A tryptophan, set beside a proline in a short helix, marks this site on a deazaflavin-dependent oxidoreductase of the nitroreductase family from Amycolatopsis. The binder is a nanobody.

Target: MDVRAMNAEMTAKLIDAPAEPPPEGGYALRVVETRGRRTGEPRRVPLAVVARDGGQYLVSPVRDRDWVENLLATPECALLSDGRREECRADPAGGGEAAGVVAAYLAAMSVPWAIRAFPVPQDATPAQILEHLPGMAVFRLSTVDTR

Starting nanobody: QVQLVESGGGLVQAGGSLRLSCAASGRPVSSFDMGWFRQAQGKEREFVATIVGSDGRTYYTNSVKGRFTISRDDATNTVYLQMNSLKPEDTAIYYCAAWKAPDDVEVSGVGVKMYWGQGTQVTVSS

Numbering runs sequentially along each chain, not by an antibody scheme. All structures and outcomes here are computed, not measured.

At the start, binder F37, F47, T50 and W99 surround target P112, while binder W99, V112 and M114 touch target W113. Salt bridges join binder D33 to target R116 and binder E106 to target R65.

## Variant 1

What does D103H, in CDR3, do to binding?

Result: Predicted binding improves, and the swap is kept. Neither side chain touches the target steadily, so any effect is probably indirect. Binder R57 sheds a like-charge encounter with target R116 and hydrogen-bonds to the target's F118 backbone.

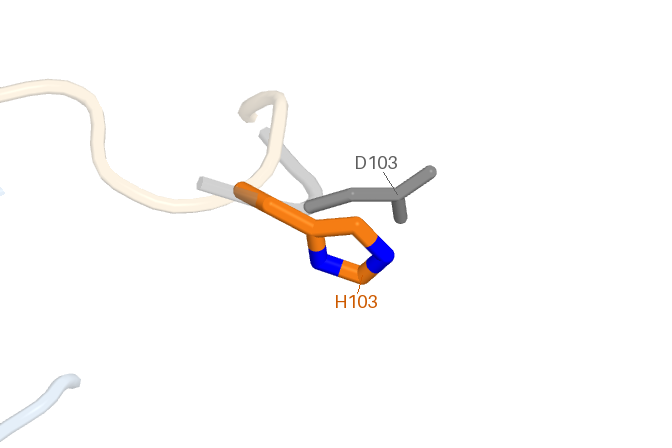
D103H, with the old side chain gray and the new orange; target residues, blue in these close-ups, are too distant to appear. Only one of the repeated predictions is pictured each time, with dashes for its possible hydrogen bonds; only those that persist from model to model count as bonds in the text.

## Variant 2

Does pairing V52L in CDR2 with V105A in CDR3 gain or lose affinity?

Result: It gains predicted affinity, and both swaps stay, though neither can be credited alone. Leucine, like valine, rests against target R116. Alanine gives up target M6, keeps W113 and makes a backbone hydrogen bond to R65. Binder R57 also reaches the target's V120 backbone, and binder E106 gains a backbone bond to target W113.

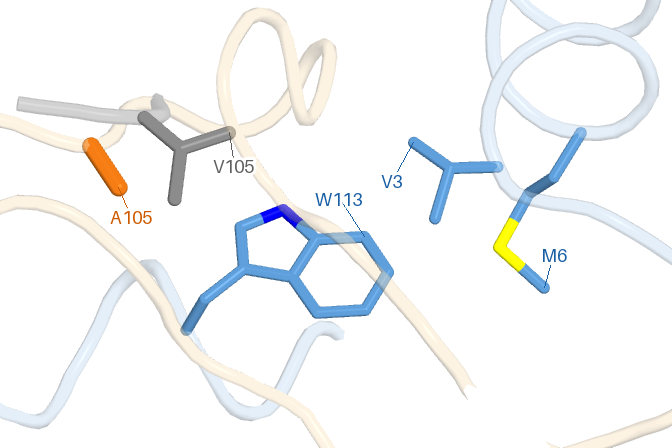
V105A, with target V3, M6 and W113.

## Variant 3

Could G109F, in CDR3, boost binding?

Result: No, it is predicted to reduce binding. Glycine only grazes target W113, whereas phenylalanine meets target L29, L47, A48, M109, V111 and A114. But the nanobody shifts, and binder A105 and E106 lose their contacts with W113. The new hydrophobic packing apparently costs more than it brings.

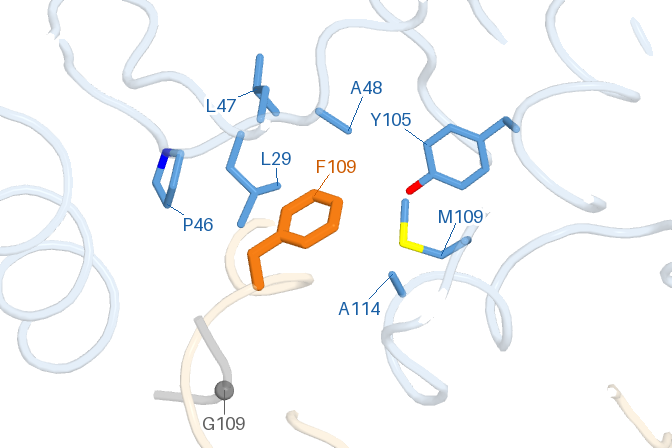
G109F, old binder overlaid on the new pose, with target residues including L29, L47 and M109.

## Variant 4

Could R57K, in CDR2, weaken the interaction?

Result: Yes, it is expected to weaken it greatly, and no reliable pose emerges. Arginine hydrogen-bonds to the target backbone at R116, F118 and V120. Lysine keeps the charge, but its lone amine probably cannot span what the broad guanidinium group does.

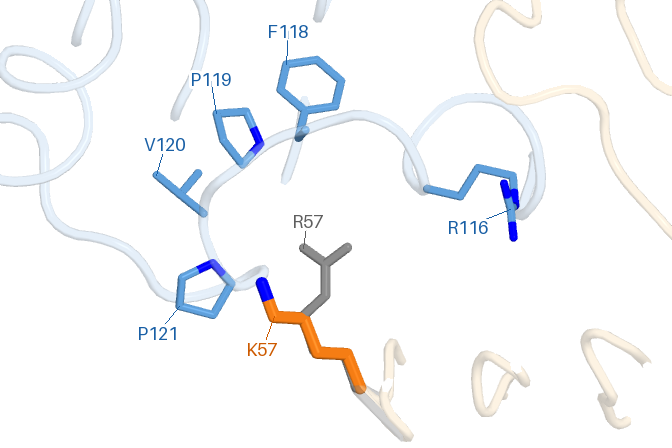
R57K overlaid on the earlier pose, with target R116 and F118 through P121.

## Variant 5

Would S108E, in CDR3, mature affinity?

Result: No, predicted affinity erodes sharply. Serine sits against target P46, while glutamate merely brushes target L29, M109 and A114. The pose moves, and binder E106 loses its bonds to target W67 and W113. A long, charged side chain seems ill suited to these nonpolar surroundings.

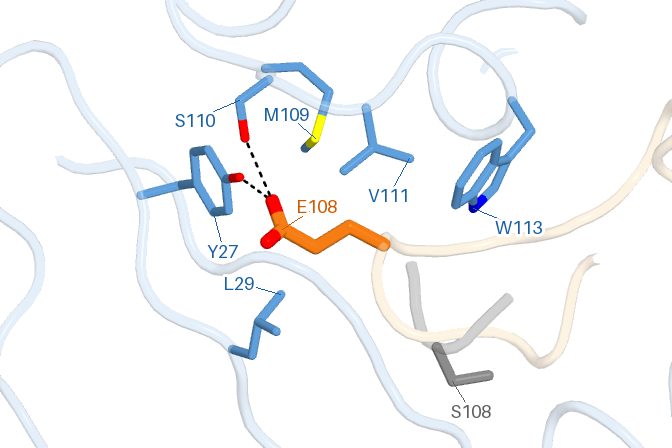
S108E, old binder overlaid on the new pose, with target residues including L29, M109 and W113.

## Variant 6

What follows from T50I in CDR2 together with G109T?

Result: Predicted binding falls steeply. Isoleucine keeps threonine's contact with target P112, and the new T109 leans on target W113. However, binder F47 leaves P112 and binder M114 leaves W113. Either swap could be responsible.

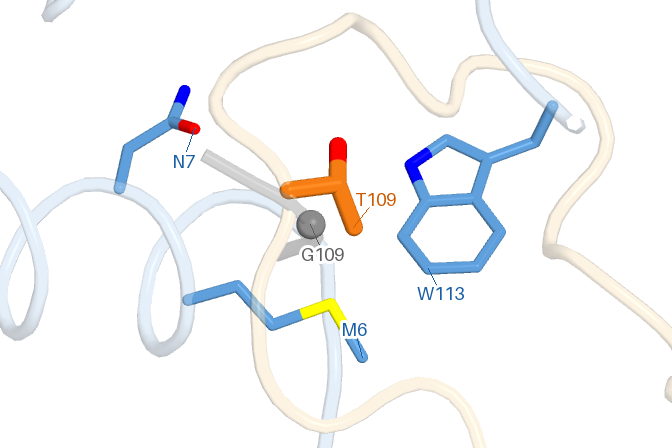
G109T, with target M6, N7 and W113.

## Variant 7

Does R57M with the CDR3 swap V107I gain or lose affinity?

Result: It loses predicted affinity. Methionine cannot donate arginine's hydrogen bonds and makes no lasting contact. Isoleucine keeps target L29 and M109, trading L47 for V111. The missing bonds are the likelier cause, though the swaps are not separated.

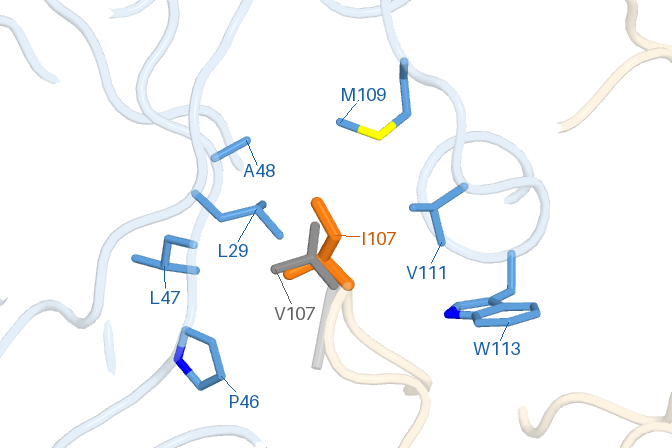
V107I, with target residues including L29, L47, M109 and V111.

## Variant 8

Could Y59R in CDR2, with D104L in CDR3, boost binding?

Result: No, the pair is predicted to reduce binding greatly, and no dependable pose is found. Tyrosine lies against target I115 and Q122, while aspartate hardly reaches target R65. Losing the ring may matter, but so may losing a negative charge near that arginine.

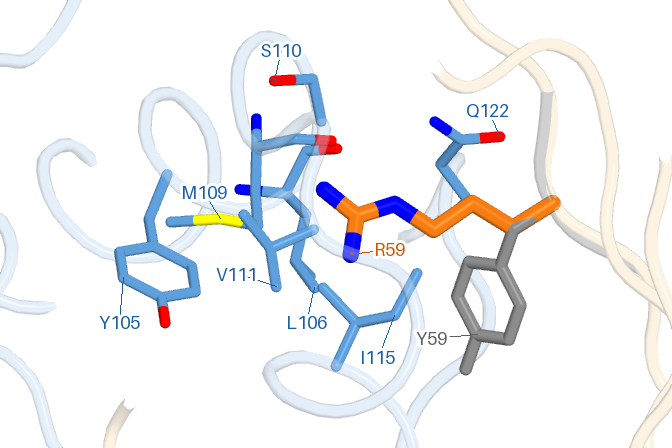
Y59R overlaid on the earlier pose, with target residues including I115 and Q122.

## Variant 9

Could Y59N weaken the interaction?

Result: Yes, the modelled interaction weakens severely. Asparagine only skims target I115 and Q122, and binder R57 loses its bonds to the target's R116, F118 and V120 backbone. The ring may help hold CDR2 where that arginine can reach.

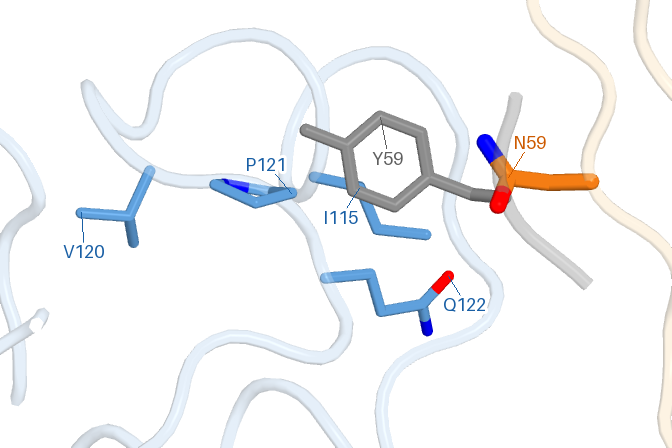
Y59N, with target I115, V120, P121 and Q122.

## Variant 10

Would S108T count as affinity maturation?

Result: No, predicted affinity erodes. Threonine keeps target P46, adds M10 and makes a backbone bond to W113. Yet binder R57, A105 and E106 lose hydrogen bonds involving target V120, R65 and W113 respectively. Local gains seem to be outweighed elsewhere.

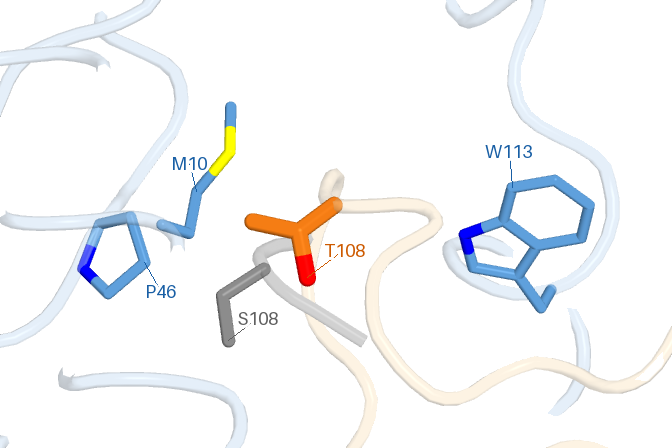
S108T, with target M10, P46 and W113.

## Variant 11

How does L52E with S108A affect binding?

Result: Predicted binding drops heavily, with no trustworthy pose. The swaps remove leucine's packing on target R116 and a hydroxyl beside target P46. Glutamate might look a natural partner for R116, but binder D33 already offers one. Which swap does the damage is unresolved.

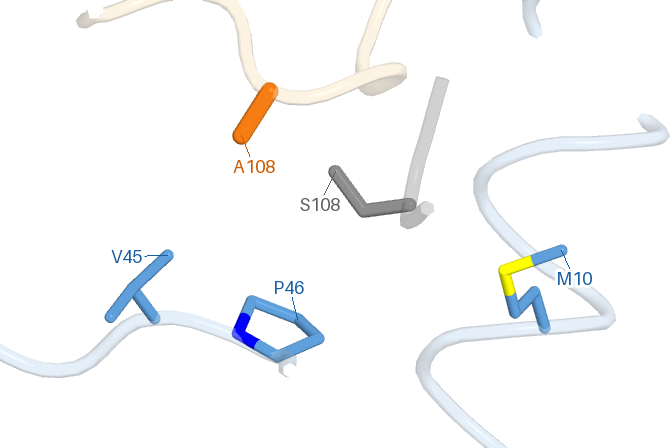
S108A overlaid on the earlier pose, with target M10, V45 and P46.

## Variant 12

Does T50R gain or lose affinity?

Result: It loses much of its predicted affinity, and its placement is uncertain. Threonine fits against target P112. Arginine probably crowds that proline while bringing positive charge near target R116.

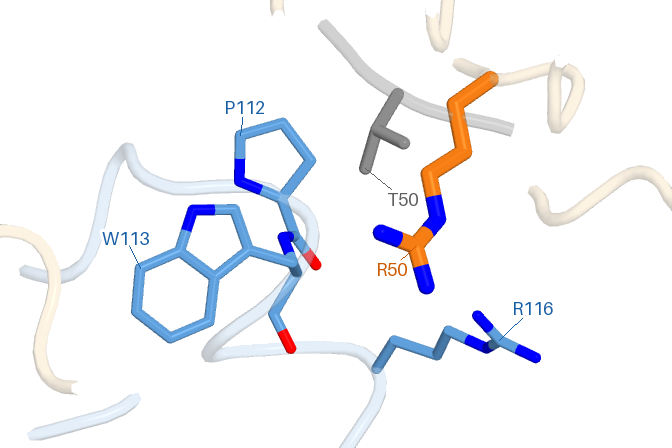
T50R, with target P112, W113 and R116.

## Variant 13

Could W99I, in CDR3, boost binding alongside S108T?

Result: No, predicted binding stays about level, and neither swap is kept. Isoleucine holds target P112 but gives up W113, while threonine adds target M10 to P46. Since S108T alone does worse, W99I may compensate, though the contacts do not show how.

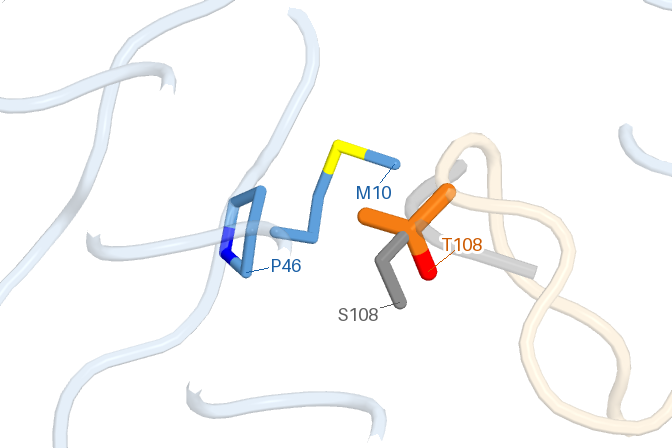
S108T, with target M10 and P46.

## Variant 14

Could Y59H weaken the interaction?

Result: Unlikely; it is predicted to strengthen it, and the swap joins the best design so far. Histidine keeps target I115 and Q122, reaches L106, and hydrogen-bonds to Q122 and the M109 backbone. Its compact polar ring appears to combine packing that asparagine lacks with bonds that tyrosine misses. Binder R57 also settles against target P121.

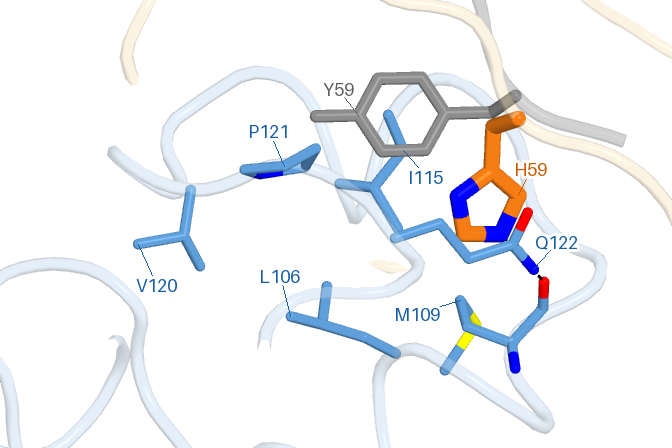
Y59H, with target residues including L106, M109, I115 and Q122.

## Variant 15

Would S108T with G109A be affinity-maturing?

Result: No, predicted affinity erodes badly. Threonine exchanges serine's contact with target M10 for a backbone bond to W113, and alanine scarcely touches either. Binder E106 loses its own bond to W113, and binder V107 leaves target L47. This CDR3 stretch may need glycine's flexibility, though both swaps are suspects.

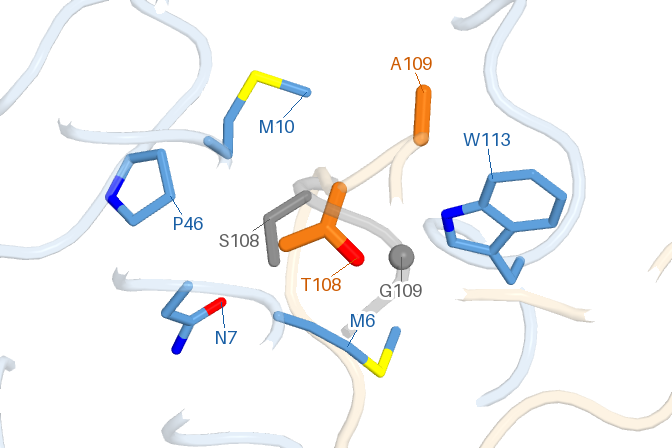
S108T and G109A, with target M6, N7, M10, P46 and W113.

## Variant 16

What does R57P mean for binding?

Result: Predicted binding is greatly reduced, without a convincing pose. Proline cannot supply arginine's bonds to the target's R116, F118 and V120 backbone, and it may also distort CDR2.

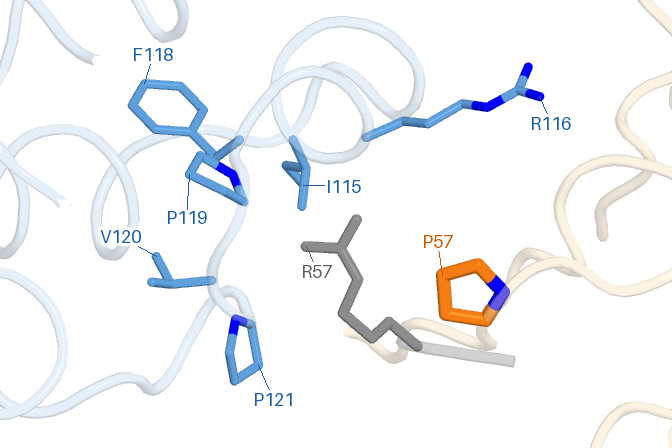
R57P, with target I115, R116 and F118 through P121.

## Variant 17

Does R57G gain or lose affinity?

Result: It suffers a large predicted loss, and no pose is well supported. Glycine removes both the hydrogen-bonding group and the chain that lies on target P121. Since a flexible residue fares as poorly as a rigid one, the missing arginine is the simplest explanation.

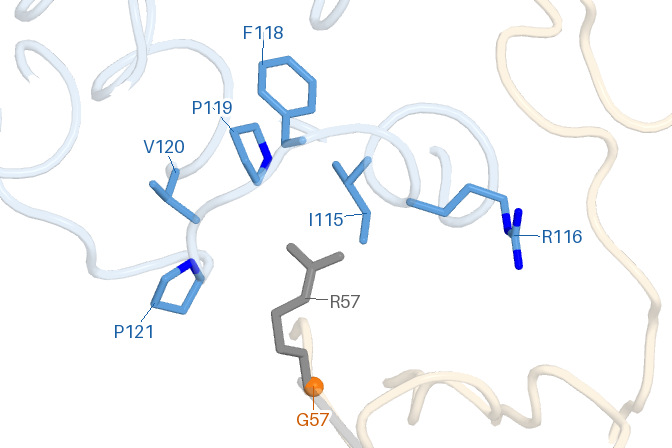
R57G overlaid on the earlier pose, with target I115, R116 and F118 through P121.

## What does this target want?

The best design overall carries V52L, Y59H, D103H and V105A. It is predicted to bind far better than the start, with a confidently modelled interface.

Final nanobody: QVQLVESGGGLVQAGGSLRLSCAASGRPVSSFDMGWFRQAQGKEREFVATILGSDGRTHYTNSVKGRFTISRDDATNTVYLQMNSLKPEDTAIYYCAAWKAPHDAEVSGVGVKMYWGQGTQVTVSS

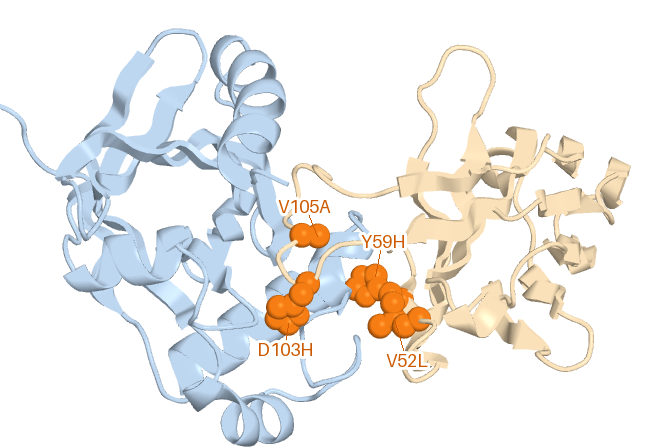
The final complex, target pale blue and binder pale orange, with changed side chains as orange spheres.

In CDR2, the predictions favor arginine at binder position 57, bonding to the target backbone at R116, F118 and V120, and a ring at 59, preferably histidine, against target I115 and Q122. Binder L52 covers target I115 and R116, and compact T50 joins F37, F47 and W99 around target P112.

In CDR3, they favor histidine at 103 and small residues near target W113: A105, S108 and G109. Binder V107 supplies nonpolar packing on target L29, L47 and M109. The acidic binder residues D33 and E106, never varied, pair with target R116 and R65.

The predictions argue against replacing binder R57, even with lysine, removing the ring at 59, putting arginine at 50, or enlarging 108 and 109. They favor new contacts that leave the existing hydrogen bonds in place.